An antibody Fv against a bacterial FeoA-like domain

How can one binding surface satisfy both exposed hydrocarbon and charge? This site, on a bacterial ferrous iron transporter FeoA-like domain-containing protein, sets nonpolar side chains among arginines and carboxylates. Covering the former releases water, while covering the latter costs hydration that new polar partners must repay. All structures and outcomes here are model predictions, and experiments might show otherwise.

Target sequence: MASLSQLQVGQSARVDAIAGDTTLGQRLMALGLLPGTQLSVIRVAPLGDPITIETHGGQLSLRRADAQHVTVTVDPAQ

Starting Fv: VH: EVQLVQSGPELKKPGASVKVSCKASGYTFTSYTINWVRQAPGQGLEWMGWINAHKGRTTYADDFKGRFVFSLDTSVSTAYLQISSLKAEDTAVYYCEREGEEPNWGQGTLVTVSS VL: DIQVTQSPSSLSASVGDRVTITCITSTDVLDFLNWYQQKPGKVPKLLISGASKLVPGVPSRFSGSGSGTDFTLTISSLQPEDVATYYCLQLDPSQDTFGQGTKVEIK

The two are predicted to dock like this:
Amino acid sequence: MASLSQLQVGQSARVDAIAGDTTLGQRLMALGLLPGTQLSVIRVAPLGDPITIETHGGQLSLRRADAQHVTVTVDPAQ
Amino acid sequence: EVQLVQSGPELKKPGASVKVSCKASGYTFTSYTINWVRQAPGQGLEWMGWINAHKGRTTYADDFKGRFVFSLDTSVSTAYLQISSLKAEDTAVYYCEREGEEPNWGQGTLVTVSS
Amino acid sequence: DIQVTQSPSSLSASVGDRVTITCITSTDVLDFLNWYQQKPGKVPKLLISGASKLVPGVPSRFSGSGSGTDFTLTISSLQPEDVATYYCLQLDPSQDTFGQGTKVEIK
Repeated sequence: MASLSQLQVGQSARVDAIAGDTTLGQRLMALGLLPGTQLSVIRVAPLGDPITIETHGGQLSLRRADAQHVTVTVDPAQ
Repeated sequence: EVQLVQSGPELKKPGASVKVSCKASGYTFTSYTINWVRQAPGQGLEWMGWINAHKGRTTYADDFKGRFVFSLDTSVSTAYLQISSLKAEDTAVYYCEREGEEPNWGQGTLVTVSS
Repeated sequence: DIQVTQSPSSLSASVGDRVTITCITSTDVLDFLNWYQQKPGKVPKLLISGASKLVPGVPSRFSGSGSGTDFTLTISSLQPEDVATYYCLQLDPSQDTFGQGTKVEIK
């Protein structure tokens, strides 16, 4: 079990759960991060913030502080 | 030590093509995104777009959609910028930059387009 | 497209002066804005990431602030080696955008 904040460019994963308070969870869901969402990390900006992910609905940038509350199952390396 | 070493200066005529290389070393090439940035003489920096070295996915800024093509050769850890149908206004220094926690810039490649 | 307006376009100040450079974005970019320094004839160098995070090794006289649409780079006490052009860069997945640059000189 891993956190979205731990992923590197090229890794993909599925969202398991979103931890944190209700406000953070609602904001992350409004950004398209729902349990079951498939994502991949496409950019990591200087000093590690933000990270940019791609989902079916498009690209999204997050602070690592927010991403640490997103639990993921990392896809096996192909 | 992370390094990005770009190919040397180019002098071209209008209508020609050029391919600038950016050879990376000191890190896992496929784990980072490469940005391309242009700077015309005496002018500011312009972001041109990026290429994801893992899957080769690209994004181009609007002004660079068309004649500008990013590509990779992962076997030699090298990113490329190709510019076709060169115009005098393409005269500039072109930089590659590895994005990430320890960003690093290539030294720049001057492309001069003159009749 | 996100527009980035950087001001002033140039400034001249004395050694020891406090220098302030601003960038204003057309839309809310949270804190996803970087600051770069480019000395004459050199490649750009990252100073500040995430609006306010100082890159290791950059002198502490440099600081960044702001979020949303209004961002500021401050040099608390200008030094001769700070003569350069400074750029902000907003980070958006669809298109990053540099400000026009601010040329800083010593008078």

Numbering is sequential along each chain. Binder residues are marked VH or VL, and unmarked residues belong to the target. Each mutant is compared with the parent, the best design so far.

Mutant 1. VH W50Y/R57Q/E101W replaces a tryptophan lying against I42 and R43, an arginine paired with E54, and a CDR-H3 glutamate touching G48. The modelled interaction gets stronger, and this becomes the parent. VH Y50 still meets R43, while VH Q57 gives up the salt bridge. VH W101 spreads over L47, G48 and R64, with a backbone hydrogen bond to L47. Its broad ring plausibly covers this loop better, though the substitutions share the credit.

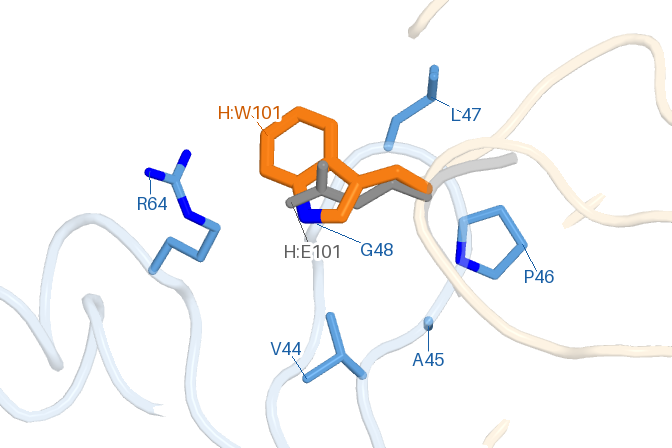
VH E101W beside target L47, G48 and R64, with the old side chain gray, the new one orange and the target blue. These views use one predicted model apiece and draw its polar contacts as dashes; some don't hold up in repeat predictions, and the text doesn't count them.

Mutant 2. In VH T33I/Y50D/G100M with VL L30Q, the original residues respectively hydrogen-bond to the I42 backbone, lean on R43, hydrogen-bond to the V44 backbone and graze R63. The modelled interaction is far weaker, and no reliable pose emerges. Methionine may crowd the close backbone approach to V44, but losing the tyrosine ring could matter too.

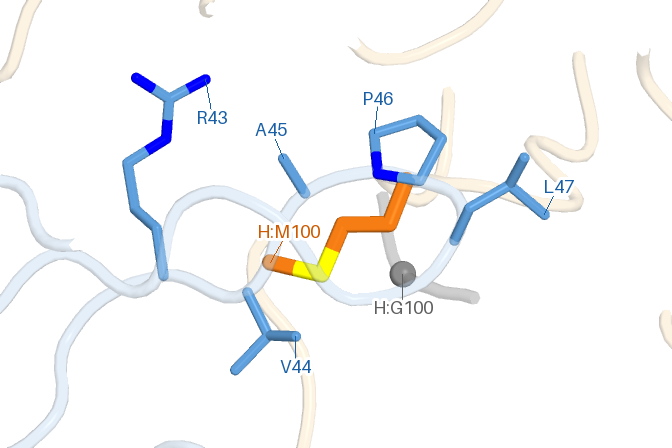
VH G100M laid onto the parent's pose, near target R43 to L47.

Mutant 3. VL S49G removes a framework serine that donates a hydrogen bond to the P46 backbone and touches P46 and L47. The modelled interaction holds about steady, and the parent stays. Glycine only brushes L47, which VL V55 now contacts. The hydroxyl seems dispensable, perhaps because its bond merely replaces one to water.

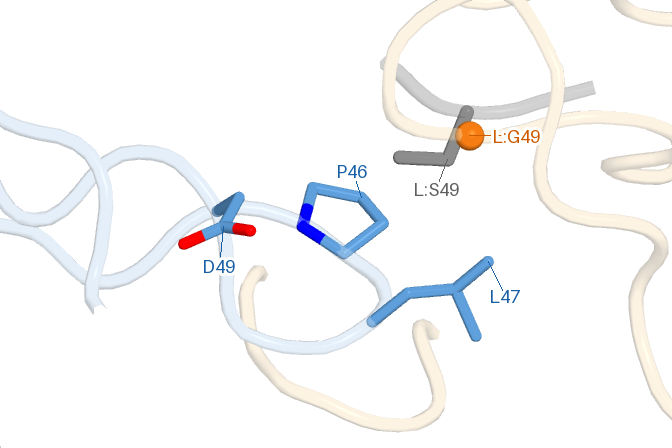
VL S49G near target P46, L47 and D49.

Mutant 4. VL S49D puts a carboxylate in place of the same serine beside P46 and L47. This greatly weakens the modelled interaction, leaving the binding mode uncertain. Since glycine is tolerated, the likely problem is what aspartate adds: bulk and charge against a nonpolar loop, close to the acidic D49.

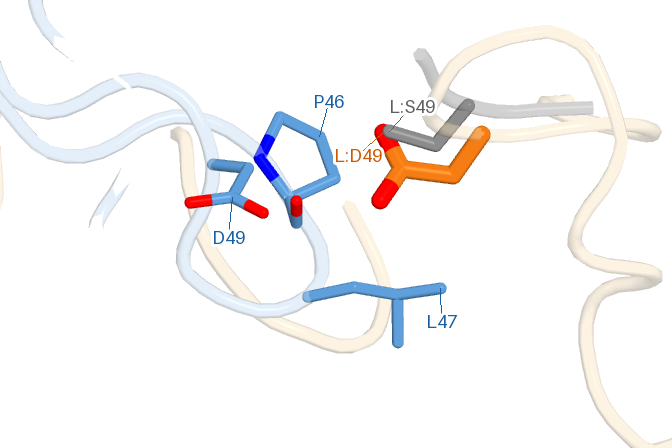
VL S49D near target P46, L47 and D49.

Mutant 5. VH Y32H/T33V with VL K53E alters a tyrosine at the edge of V9, the threonine bonded to the I42 backbone, and a lysine paired with D49. A stronger modelled interaction results, making this the parent. VH H32 remains peripheral, and VH V33 rests against R43. VL E53 touches L47 and pairs with R64, despite sitting near the like charge of D49. The new packing or the exchanged salt bridge could explain the gain.

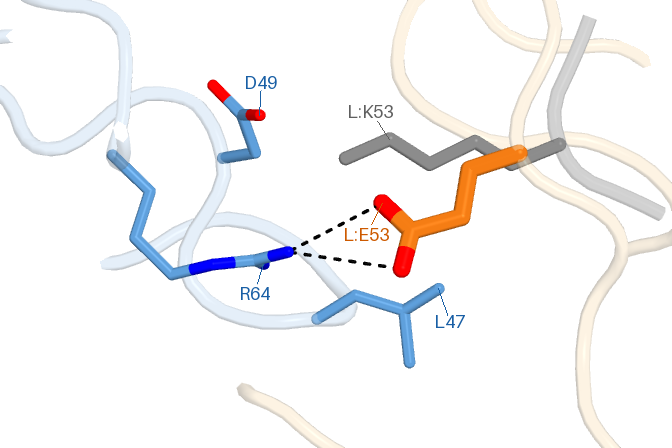
VL K53E among target L47, D49 and R64.

Mutant 6. VL S94N changes a CDR-L3 serine with no lasting target contact. The modelled interaction is essentially unchanged, so the substitution is not kept. Asparagine finds no steady partner either, as expected if this position mostly faces water.

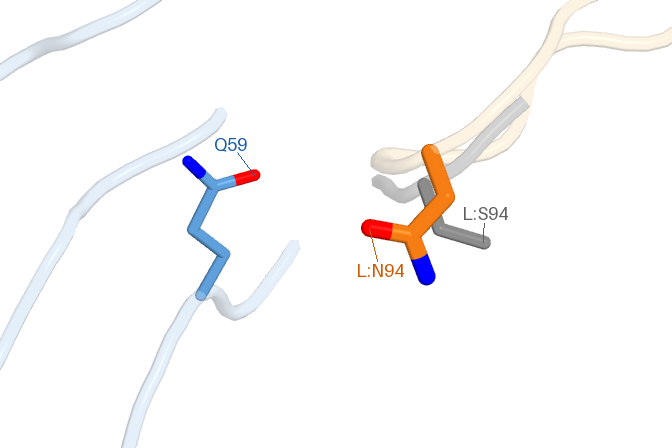
VL S94N with target Q59.

Mutant 7. VH H54Y/W101E with VL L30F replaces a histidine that touches G10 and bonds to its backbone, the tryptophan over L47, G48 and R64, and the leucine near R63. The modelled interaction weakens sharply. VL F30 reaches R27, but VH Y54 lacks the hydrogen bond, VH E101 holds only L47, and VL E53 loses R64. Thinner coverage around the L47 loop probably contributes.

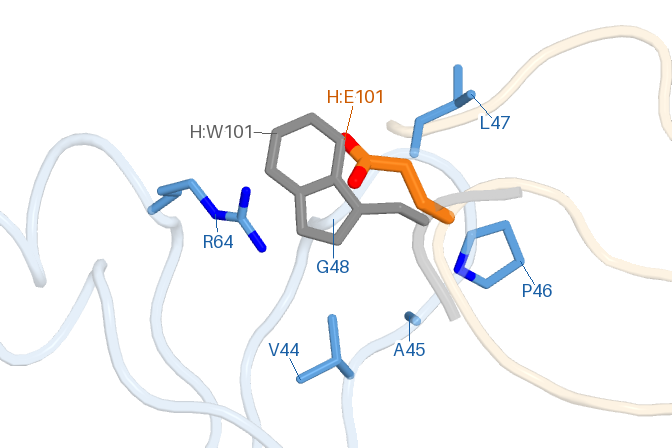
VH W101E beside target L47, G48 and R64.

Mutant 8. VH V33I/N52V/G100I puts larger or less polar groups where valine meets R43, asparagine bonds to the I42 backbone, and glycine bonds to the V44 backbone. The result is a much weaker modelled interaction, without a trustworthy pose. Valine cannot replace the amide's hydrogen bond, and either isoleucine may be too bulky this close to the target strand.

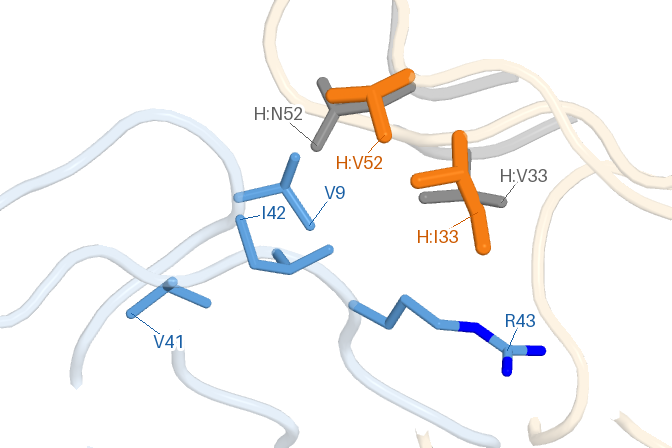
VH V33I/N52V laid onto the parent's pose, near target V41, I42 and R43.

Mutant 9. VH Y50W/W101E with VL E53K restores three starting residues, displacing the tyrosine on I42 and R43, the tryptophan on the L47 loop, and the glutamate paired with R64. The modelled interaction gets weaker. VH W50 keeps both neighbours and VL K53 regains D49, but VH E101 merely touches L47, without the backbone bond. Neither position now engages R64, which may be part of the cost.

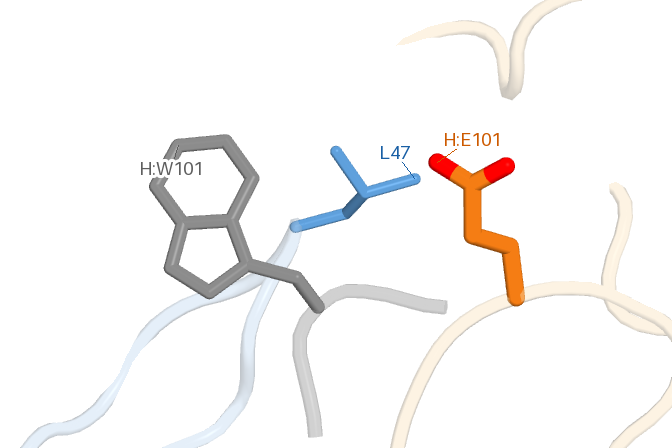
VH W101E near target L47, with the old binder laid onto the new pose.

Mutant 10. VL D31Y/S49G/L91Q exchanges an aspartate paired with R63, the serine bonded to P46, and a leucine lightly touching A45 and P50. Little changes in the modelled interaction, and the parent is retained. VL Y31 lies against R63, VL G49 and VL Q91 make only glancing contacts, and VH G100 loses its bond to V44. Aromatic contact with arginine may offset the lost ion pair.

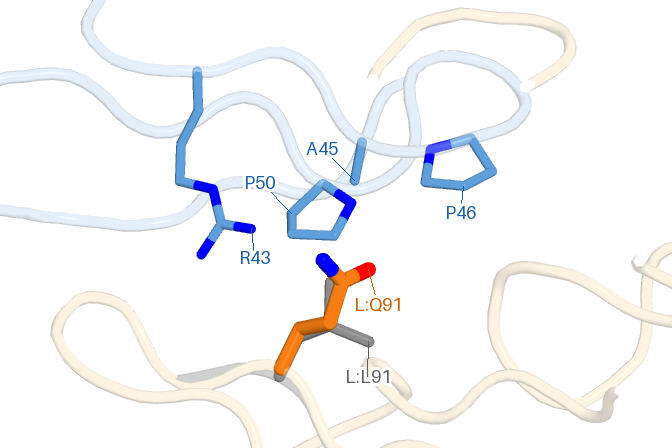
VL L91Q near target R43, A45, P46 and P50.

Mutant 11. VH H54Y/W101E with VL F32Y/P93R changes the histidine at G10, the tryptophan at L47, a phenylalanine covering P50, S61, L62 and R63, and a proline skimming T52, Q59 and S61. The modelled interaction comes out weaker. Yet VH Y54 bonds to the V41 backbone, VH E101 pairs with R64, VL Y32 keeps the ring's contacts, and VL R93 bonds to S61. These polar gains may not repay the lost indole and the packing that disappears at I42 and A45.

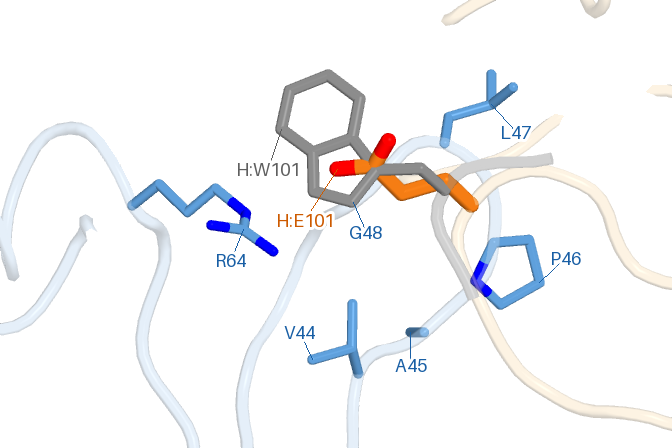
VH W101E beside target L47, G48 and R64.

Mutant 12. VH E99T with VL D92I/P93L replaces a glutamate that pairs with R43 and touches A45, plus CDR-L3 residues that lightly contact R43 and the region around S61. The modelled interaction becomes far weaker, and the complex cannot be placed with confidence. Removing two carboxylates near R43 probably leaves its charge poorly compensated.

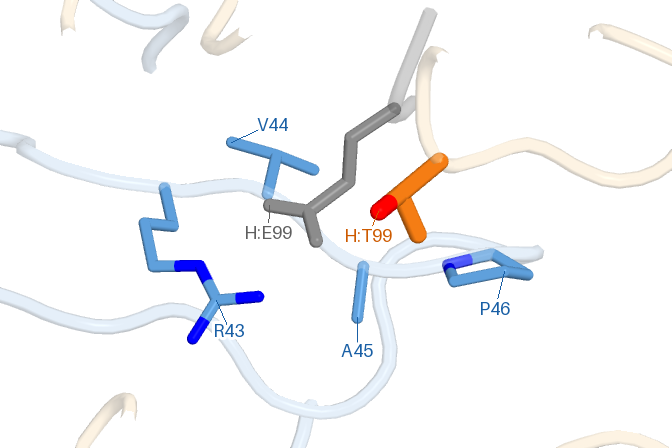
VH E99T laid onto the parent's pose, near target R43 to P46.

Mutant 13. VH G100A adds a methyl group to the glycine whose backbone bonds to V44. The modelled interaction strengthens, and alanine is carried forward. It makes only light contact with V44 through L47, the backbone bond is gone, and VH W101 loses R64, so the contacts do not explain the gain. A methyl may stiffen CDR-H3 or fill a gap too small for the methionine and isoleucine tried earlier.

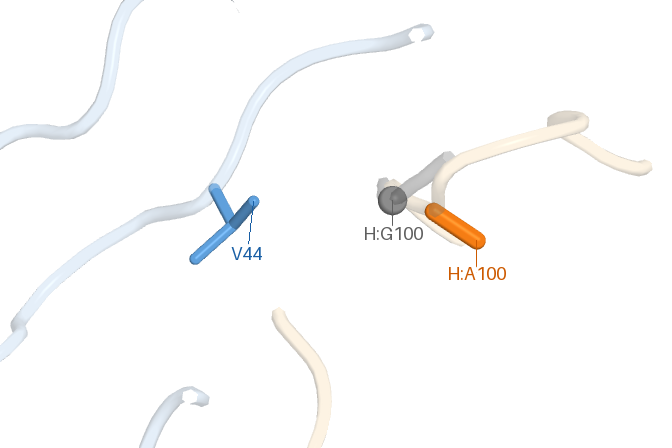
VH G100A beside target V44.

Mutant 14. VH H32Q with VL F32P/L91E changes the histidine near V9, the phenylalanine spanning P50 and S61 through R63, and the leucine near R43, A45 and P50. A large weakening of the modelled interaction follows, with no dependable pose. Proline cannot supply the aromatic face, and the glutamate may bring charge into nonpolar surroundings.

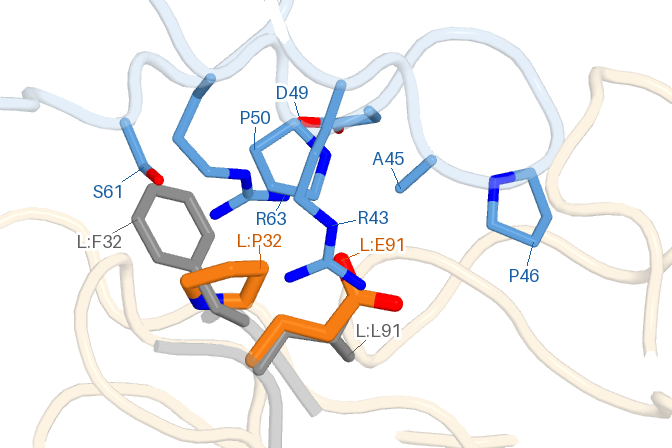
VL F32P/L91E near target A45, P50, S61 and R63.

Mutant 15. VH S31F/E99L with VL F32E replaces a serine grazing V9, the glutamate that pairs with R43 and touches V44 and A45, and the same phenylalanine. The modelled interaction is much weaker, and the Fv's placement is unresolved. Two mismatches are plausible: hydrocarbon where R43 had a counter-charge, and charge where P50 and L62 had nonpolar cover.

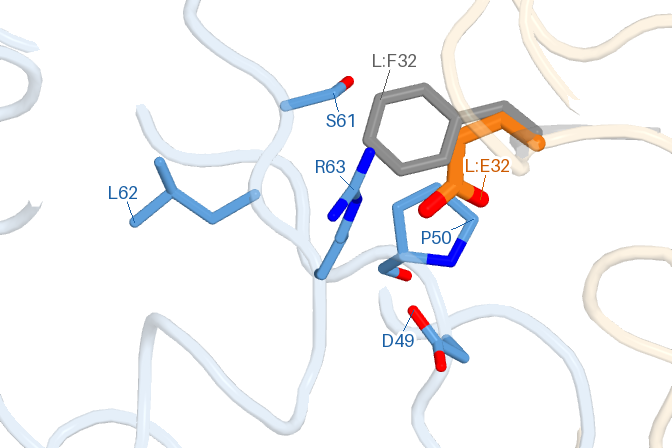
VL F32E laid onto the parent's pose, near target P50, S61, L62 and R63.

Mutant 16. VH Y50T with VL F32V/P56R substitutes the ring on I42 and R43, the ring on P50 and S61 through R63, and a proline just reaching L47. The modelled interaction weakens markedly, and no convincing complex forms. Short branched side chains probably cannot span either patch, although no substitution is tested alone.

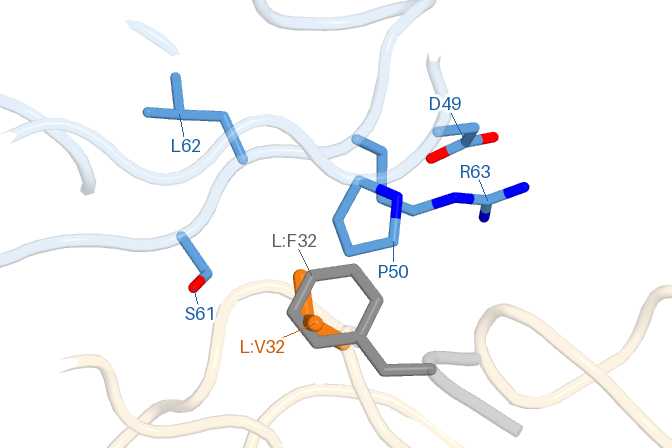
VL F32V near target P50, S61, L62 and R63.

Mutant 17. VH Y50W with VL F32Y/P93R enlarges those same two rings and replaces a proline now resting on S61. Here the modelled interaction is weaker. Both rings keep their neighbours, and VL Y32 adds a bond to the R63 backbone, but VL R93 only skims S61 and VL E53 loses its salt bridge with R64. Staying aromatic seems to preserve the pose, while the source of the loss is unclear.

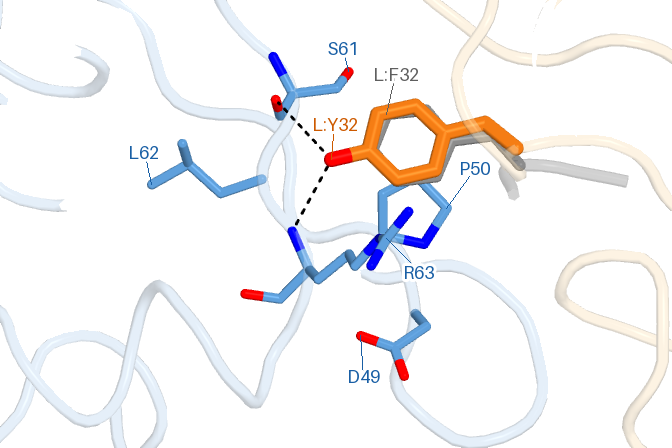
VL F32Y near target P50, S61, L62 and R63.

Mutant 18. VH N35L/Q57L with VL L30E/S49G changes an asparagine at the fringe of R43, a glutamine lying on I42, the leucine near R63, and the serine bonded to P46. The modelled interaction gets stronger, and all the substitutions are kept. VH L57 lies on I42, VH W101 regains R64, and the other substituted positions touch only lightly. Leucine may suit I42 better than an amide does, and VL E30 may feel the charge of R63, but neither effect is isolated.

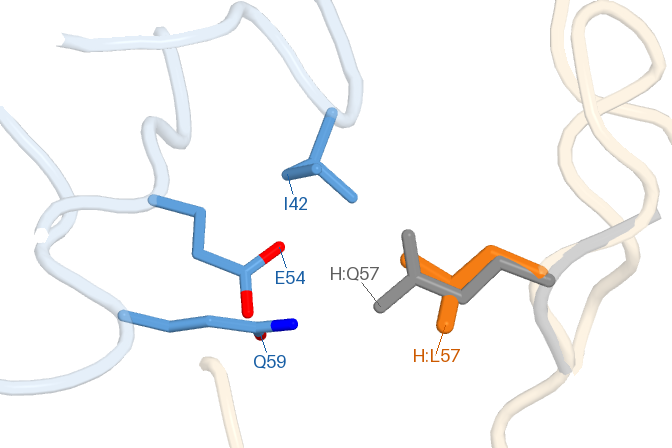
VH Q57L near target I42, E54 and Q59.

Mutant 18 is the best design overall, with a confidently predicted interface and a modelled interaction far stronger than at the start. It carries VH Y32H/T33V/N35L/W50Y/R57L/G100A/E101W and VL L30E/S49G/K53E.

Final Fv: VH: EVQLVQSGPELKKPGASVKVSCKASGYTFTSHVILWVRQAPGQGLEWMGYINAHKGLTTYADDFKGRFVFSLDTSVSTAYLQISSLKAEDTAVYYCEREAWEPNWGQGTLVTVSS VL: DIQVTQSPSSLSASVGDRVTITCITSTDVEDFLNWYQQKPGKVPKLLIGGASELVPGVPSRFSGSGSGTDFTLTISSLQPEDVATYYCLQLDPSQDTFGQGTKVEIK

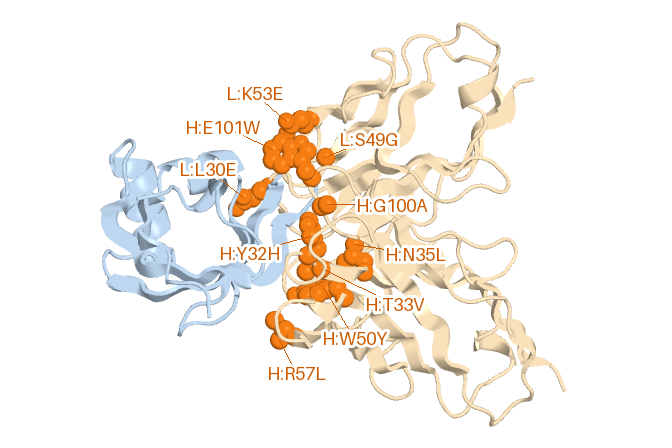
The final complex, with the target pale blue, the binder pale orange and side chains that differ from the start as orange spheres.

The predictions favor a binder that compensates R43 and covers the nonpolar surface around it. Carboxylates at VH E99 and VL D96 pair with that arginine, VH V33 and VH Y50 lie against it, and VH L57 covers I42, whose backbone bonds to the amide of VH N52. Large rings suit VH 101, over L47, G48 and R64, and VL 32, over P50 and S61 through R63. VH P103, VL L46 and VL V55 supply hydrocarbon for P46 and L47. Small residues suit VH 100, where alanine outperforms glycine, and VL 49, where glycine or serine serves.

Outer salt bridges look negotiable: the final design has none to E54, D49, R63 or R64. The clearest thing to avoid is aspartate at VL 49. On the less direct evidence of combined substitutions, the predictions also disfavor bulk at VH 100, loss of the VH 99 carboxylate, and nonaromatic residues at VH 50, VH 101 or VL 32.